# Mutational analysis of a nanobody against a thioredoxin family protein

The target was a thioredoxin family protein from Paracoccaceae.

Target sequence: MTWHSYAEGLERAQVEGKPIYMLVHATWCPTCRAFRSVFFERRVEALSQKLIFVLVDRDQEPEISQAYAPDGDYVPRSMILSPEGVLQGALNSERSDYRYFLPVENPGPLIGLLQRALEIRI

Starting nanobody (VHH) sequence: QLQLVESGGGLVQAGGSLRLSCTASGSTYIMGWFRQGPGKEREFVAVISWSGDETYYVDSVKGRFTISRDNAKNTLYLQMNSLKSEDTAVYYCAASLSREIINFYWGKGTRVTVSS

Here is the predicted structure of the unmutated complex.
Amino acid sequence: MTWHSYAEGLERAQVEGKPIYMLVHATWCPTCRAFRSVFFERRVEALSQKLIFVLVDRDQEPEISQAYAPDGDYVPRSMILSPEGVLQGALNSERSDYRYFLPVENPGPLIGLLQRALEIRI
Amino acid sequence: QLQLVESGGGLVQAGGSLRLSCTASGSTYIMGWFRQGPGKEREFVAVISWSGDETYYVDSVKGRFTISRDNAKNTLYLQMNSLKSEDTAVYYCAASLSREIINFYWGKGTRVTVSS
């Protein structure tokens, strides 16, 4: 699958009319590294063709990370954006806190999030 | 509320060494050091796992800085050797209370000035 920078991803999402899956991470973050394996799941790869995947490094792009931190600037964060880059807050993990944290090492929560994003037609 | 208190900053000549300390008011999981130079955004320096077995460094400090921790004292250290003028910054201690969700608590910082 292909990961885009924030700027590239926004441009492509607008051209293609696709929602964005944005991951905010840090390269040293153990949870972020453990979460990486779920992106090689075949169902995730198939769904990824219908969205634009954006990767944001909290350390290298702190201003972008902070712009998408409605409940804290923690990592990892999994967020769905409209093609215009507007956070779709209703599409979340359903936690009471840290709403954009998905459990790691299990592709199910991510698959569910991506499917909901495609079903809602943002 | 977790409290983080840094110490050990000061004025040092290029090529010199300093050791920073950070004492946490309670148990933490991941801890790290960040720094903010004049006119710059805060940047990552180093991080260490709870066990101390995993460490990560920004490339510019690899081989010169060593992060370590003493969990019995709730204290984080940064040994800074071969200091350069580029290392001049306010150094911030950071700590997470969770292994899974890395939401940092921050200290107030300690200033390091490296003169030529």

All complexes were modeled, and the binding outcomes were predicted from them rather than measured.

(1) F104L, in the binder's CDR3 (numbered sequentially along the chain), outperformed the starting design in silico and became the baseline. The phenylalanine had packed against target W28. Leucine kept that contact and also reached target R58, while binder I102 gained a backbone hydrogen bond to R58. The smaller hydrophobic side chain may have let the loop settle more comfortably beside the tryptophan.

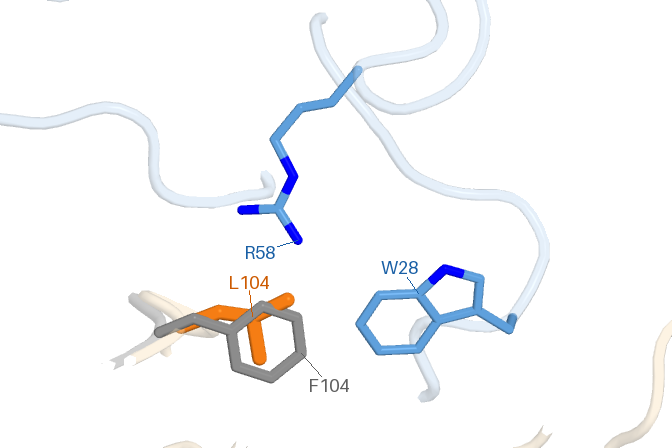
F104L beside target W28 and R58, with the old side chain in gray, the new one in orange and target residues in blue. These views use one predicted model apiece and draw its polar contacts as dashes; the text goes by what most predictions agree on, which may be fewer bonds.

(2) Combining I30L in CDR1 with N103L in CDR3 gave a mutant that outperformed the baseline, and both mutations were carried forward. Binder I30 had touched only target P30, whereas L30 spanned W28 and P30. Binder L103 retained target Y74 but gave up Y98. Binder E100 gained packing against target F101, and the recent contacts with target R58 disappeared. Better nonpolar coverage of the target's aromatic rings was a plausible cause, although neither mutation could be credited alone.

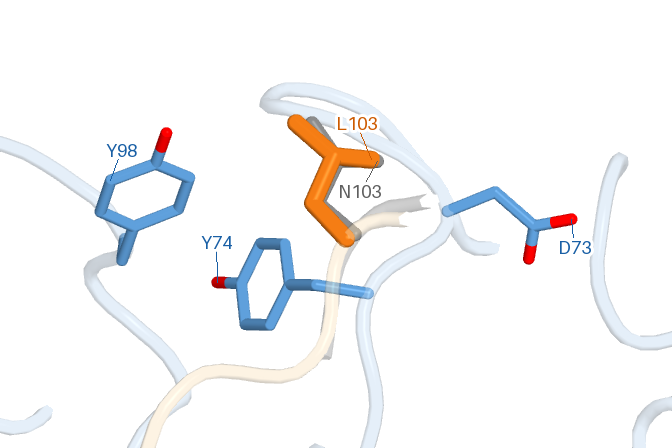
N103L with target D73, Y74 and Y98.

(3) The CDR3 double mutant R99K/I101L underperformed by a wide margin. Like the arginine before it, K99 only grazed target T31, and L101 met the same target residues as isoleucine had: Y74, Y98 and F101. The contacts did not explain the loss.

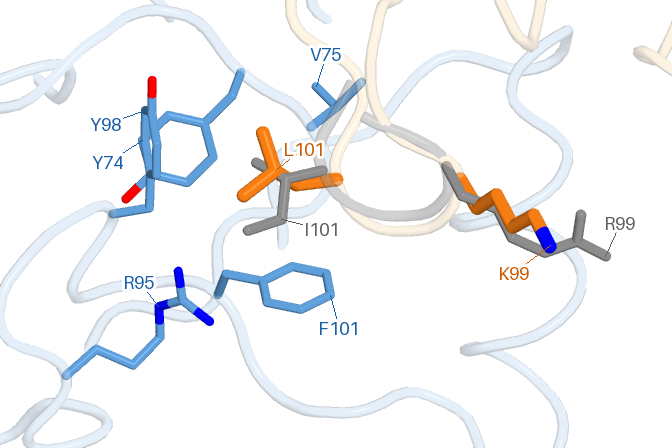
I101L and R99K with target Y74, V75, R95, Y98 and F101.

(4) E100W, also in CDR3, performed on a par with the baseline and was not retained. Tryptophan preserved the backbone hydrogen bond to target T31 and the packing against target F101, added target V104, and removed a negative charge close to target E105. These apparent gains brought no predicted benefit, suggesting that the charge repulsion had cost little.

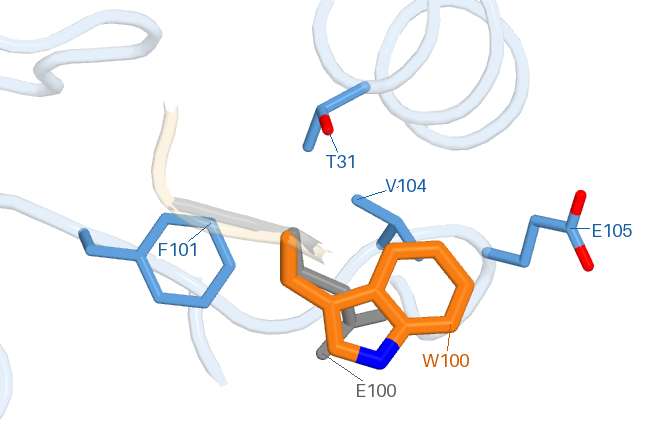
E100W with target T31, F101, V104 and E105.

(5) With L104Y, the design strongly underperformed in silico. Leucine had contacted only target W28, while tyrosine packed against target W28, R58 and D59 and formed hydrogen bonds to W28 and D59. Binder L103 also reached target D73. Together with the earlier gain on removing phenylalanine, this suggested that an aromatic ring fitted position 104 poorly, despite the added contacts.

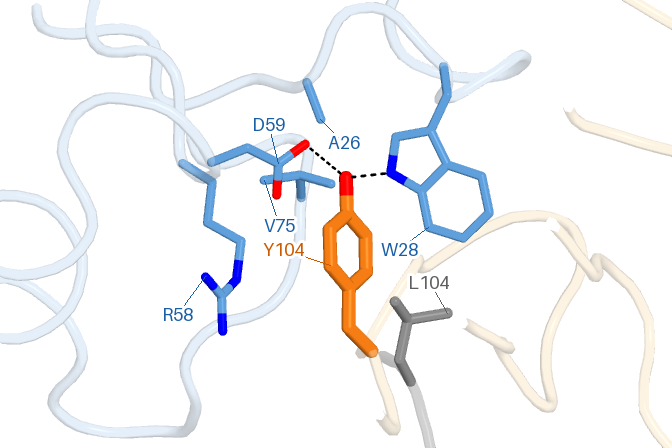
L104Y among target A26, W28, R58, D59 and V75.

(6) I101P roughly matched the baseline and was set aside. Proline lay against target Y74, Y98 and F101, as isoleucine had. Binder E100 exchanged its backbone hydrogen bond to target T31 for packing, binder I102 stopped packing against target C29 and V75, and binder L103 picked up target D73. The aromatic cluster apparently accepted a compact nonpolar ring, even with these changes nearby.

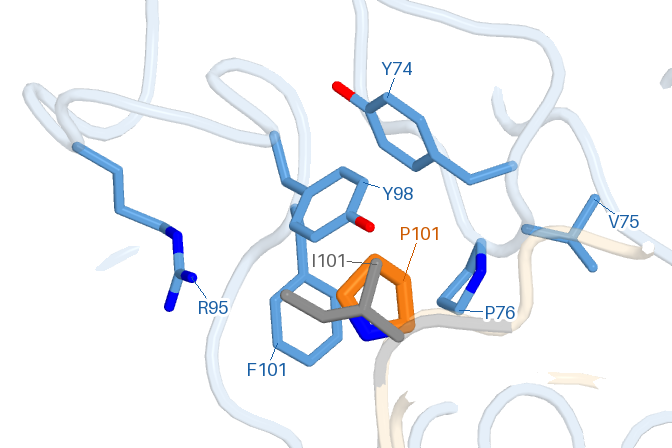
I101P with target Y74, V75, P76, R95, Y98 and F101.

(7) At the edge of CDR2, Y56E left predicted performance essentially unchanged, and tyrosine was kept. Its hydrogen bond and packing with R33, in a target helix, gave way to glutamate packing against target W28, which binder V47 no longer touched. No salt bridge to R33 appeared despite the opposite charges. The tyrosine's interaction with R33 therefore seemed replaceable.

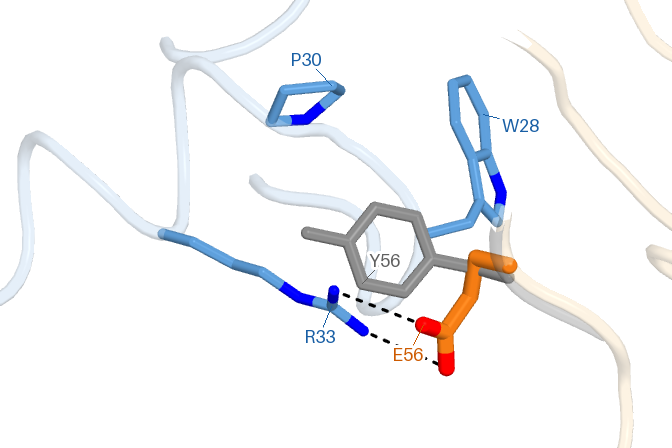
Y56E with target W28, P30 and R33.

(8) L103P severely underperformed the baseline. Proline touched target Y98 where leucine had touched Y74, and the neighboring residues changed partners: binder I101 left target Y74 and Y98 and gained W28, while binder I102 took up both tyrosines. Proline restricts the backbone and lacks an amide hydrogen, so it may have forced CDR3 into a less favorable arrangement.

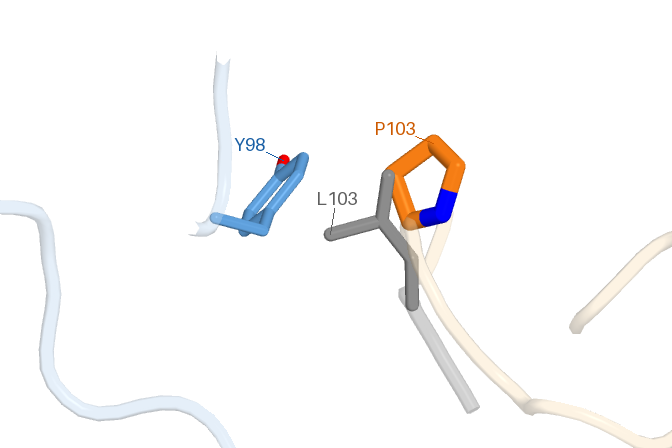
L103P with target Y98, the old binder superimposed on the new pose.

(9) The L103I mutant underperformed in silico. Both isomers packed against target Y74, so the contacts offered no explanation. Isoleucine branches closer to the backbone than leucine, which may have suited this point in the loop less well.

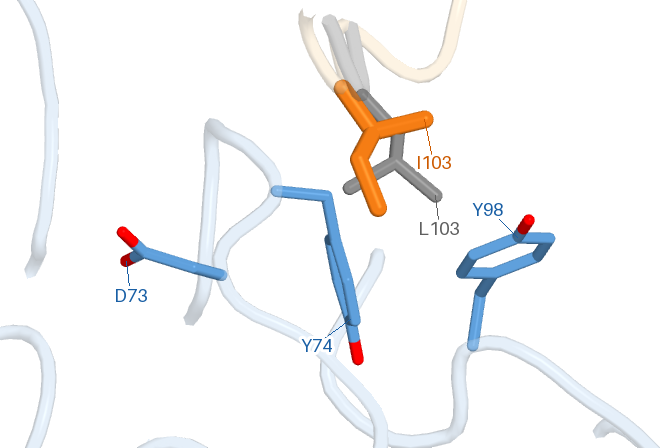
L103I with target D73, Y74 and Y98.

(10) Introduced together, L30V and Y56R underperformed the baseline. The shorter valine held target P30 but no longer reached W28. Binder R56 packed against target W28, losing the tyrosine's hydrogen bond and packing with target R33 and placing a positive charge near it. Either the reduced reach or the repulsion could have been responsible.

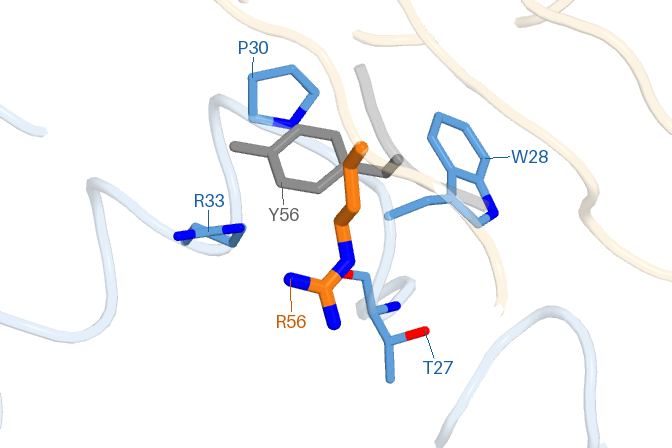
Y56R with target T27, W28, P30 and R33.

(11) Pairing L30P with the reversion L104F produced a mutant that underperformed heavily. Binder L30 had covered target W28 and P30, but the proline made no lasting contact. Binder F104 still met target W28, as leucine had, while binder I102 lost target C29. Both mutations probably contributed, since one removed CDR1 packing and the other undid an earlier gain.

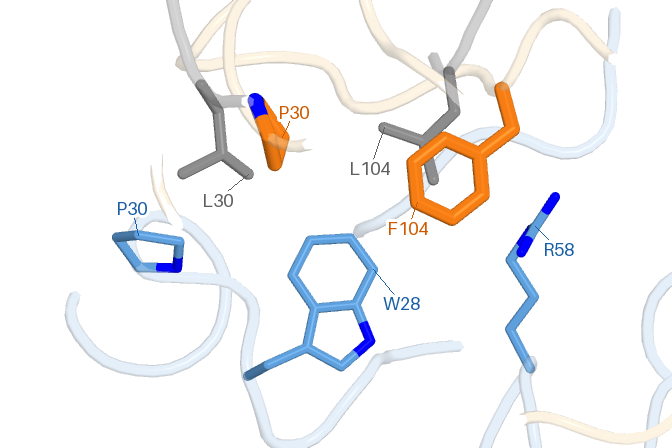
L104F and L30P with target W28, P30 and R58.

(12) Y56F was comparable to the baseline and was not adopted. Removing the hydroxyl eliminated the hydrogen bond to target R33, but the ring still lay against that arginine and also touched target W28. As with Y56E, the hydrogen bond appeared dispensable.

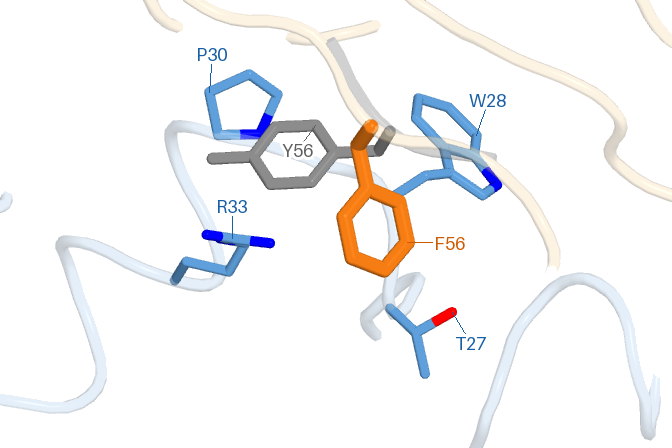
Y56F with target T27, W28, P30 and R33.

(13) In silico, L104I greatly underperformed. Isoleucine maintained the contact with target W28 and added R58, so lost packing could not account for the result. Leucine had now outperformed phenylalanine, tyrosine and its own isomer, implying that position 104 depended on precise shape as well as nonpolar character.

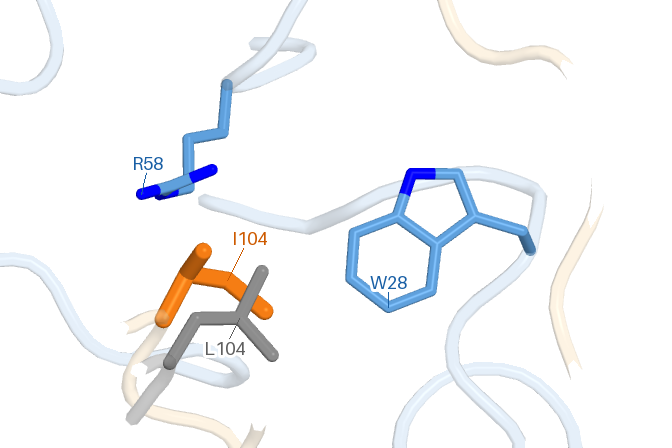
L104I with target W28 and R58.

(14) On its own, I101L underperformed the baseline. Packing against target Y74, Y98 and F101 persisted, leaving the cause unclear, although isoleucine and proline both restrict the backbone more than leucine does. The drop was smaller than for R99K/I101L, which suggested that R99K had added to that loss despite its marginal contact with the target.

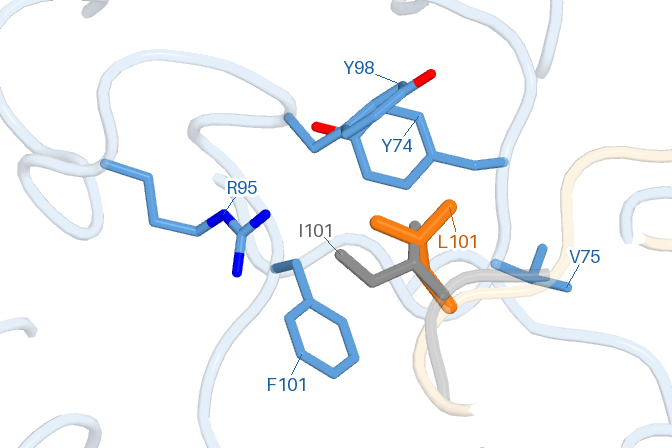
I101L with target Y74, V75, R95, Y98 and F101.

(15) A mutant carrying L30I and E100I underperformed in silico. Binder I30 retained target P30 but lost W28. Binder I100 kept the backbone hydrogen bond to target T31 and the packing against target F101, without the charge near target E105. Elsewhere, CDR3 gained contacts with target R58 and D73 and lost its packing against C29. Losing W28 at position 30 echoed the mutant containing L30V and was a plausible cause, but E100I could not be excluded.

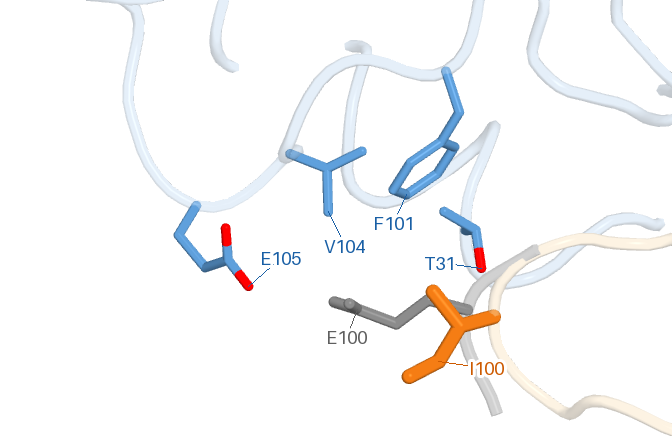
E100I with target T31, F101, V104 and E105.

(16) Y56G combined with L103F underperformed sharply. In the baseline, these positions had engaged target R33 and Y74, respectively. The mutant could not be placed reliably on the target, so its contacts were unknown. Glycine removes a side chain and loosens the backbone, while phenylalanine adds bulk, and either might have disturbed the fit.

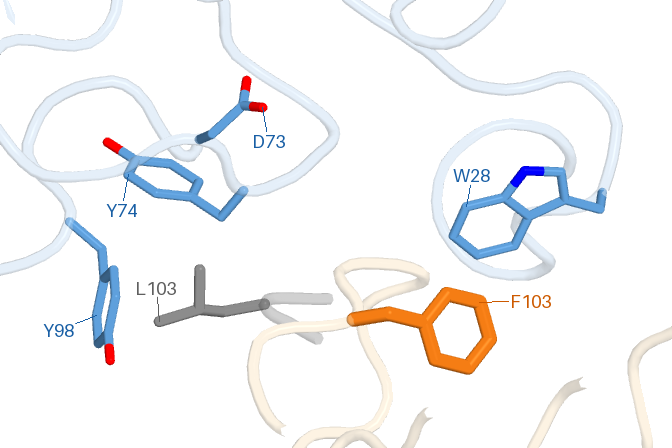
L103F with target W28, D73, Y74 and Y98, the mutant superimposed on the earlier design's pose.

(17) The E100L/I102L mutant underperformed by a large margin. Both backbone interactions survived, from binder position 100 to target T31 and from position 102 to target V75. However, L100 no longer packed against target F101, and L102 kept target W28 and C29 but lost its packing against V75. The backbone bonds were apparently insufficient without a good side-chain fit, though the two mutations were not separated.

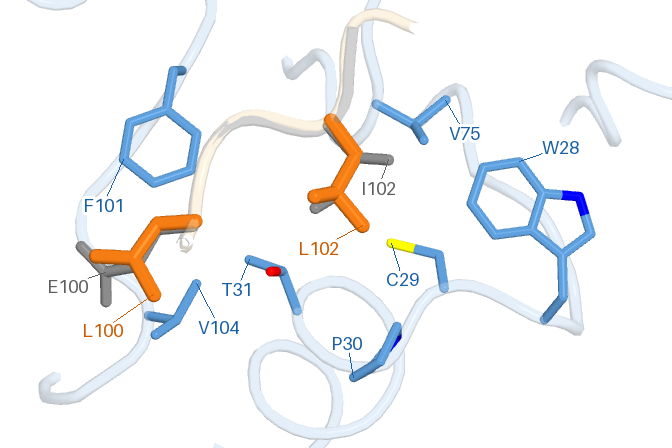
I102L and E100L with target W28, C29, P30, T31, V75, F101 and V104.

(18) E54V in CDR2 and S98H in CDR3 together outperformed the baseline and were both carried forward. Binder E54 had formed a salt bridge with target R33 in the starting design, but by this stage it had no persistent contact. Valine only brushed target P30, and binder Y56 gained packing against that proline. Neither serine nor histidine at position 98 engaged the target consistently. A less polar surface near P30 may have helped, but an indirect effect of H98 on the loop was also possible.

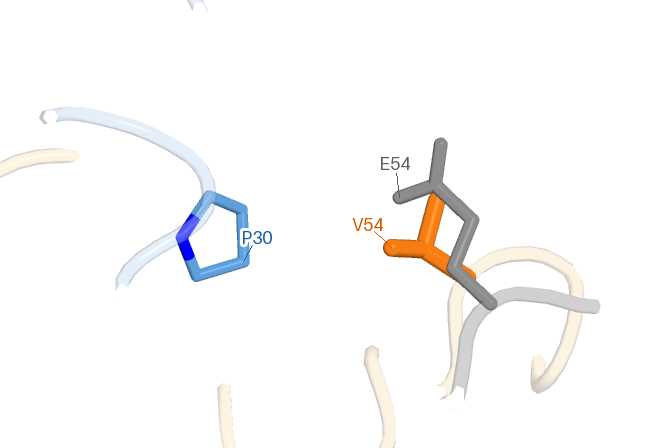
E54V with target P30.

(19) I102Y with L103W performed about as well as the new baseline, which remained in place. Binder Y102 preserved the backbone pairing with target V75 and the packing against W28 and C29. It exchanged packing against V75 for target P30 and T31, and formed a hydrogen bond to T31. Binder W103 extended from target Y74 to D71 and G72. The two aromatic residues were thus tolerated as a pair, but their wider footprint gave no predicted advantage.

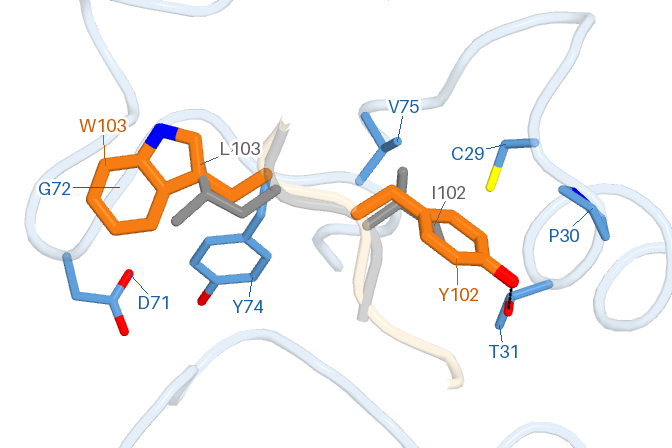
I102Y and L103W with target C29, P30, T31, D71, G72, Y74 and V75.

The best design overall was mutant 18, carrying I30L, E54V, S98H, N103L and F104L. It far outperformed the starting nanobody in silico, and its interface was predicted with confidence.

Final sequence: QLQLVESGGGLVQAGGSLRLSCTASGSTYLMGWFRQGPGKEREFVAVISWSGDVTYYVDSVKGRFTISRDNAKNTLYLQMNSLKSEDTAVYYCAASLHREIILLYWGKGTRVTVSS

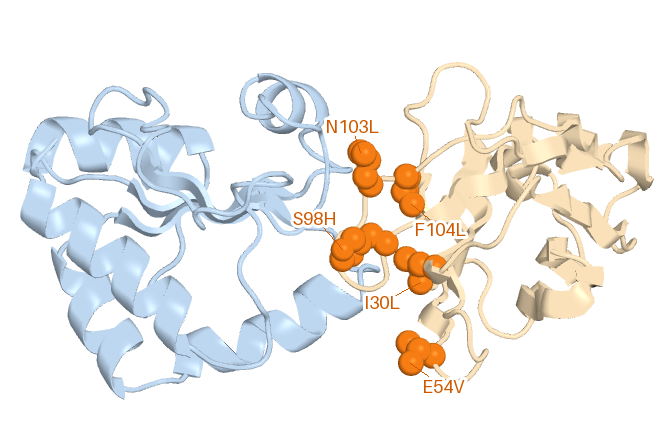
The final complex, with the target in pale blue, the binder in pale orange and side chains that differ from the start as orange spheres.

Overall, the predictions favored a largely hydrophobic interface centered on target W28, which was surrounded by binder L30, F34, F44, V47, Y56, I102 and L104. CDR3 supplied backbone hydrogen bonds from E100 to target T31 and from I102 to target V75. It also placed I101 against target Y74, Y98 and F101, and L103 against target Y74.

The preferred side chains were leucine at binder position 104 and isoleucine or proline at 101. Leucine was favored over isoleucine and proline at 103. Evidence from paired mutations also supported leucine at 30, where it reached both target W28 and P30, isoleucine at 102 (or tyrosine alongside W103), and valine at 54 with histidine at 98. There was more latitude at 56, which accepted phenylalanine or glutamate, and at 100, which accepted tryptophan.

The predictions argued against phenylalanine or tyrosine at 104 and proline at 103. Less directly, they disfavored valine, isoleucine or proline at 30, arginine or glycine at 56, lysine at 99 and leucine at 102. Swapping leucine and isoleucine at 101, 103 or 104 was costly even when the contacts persisted, and predicted binding appeared to depend more on side-chain shape than on additional contacts.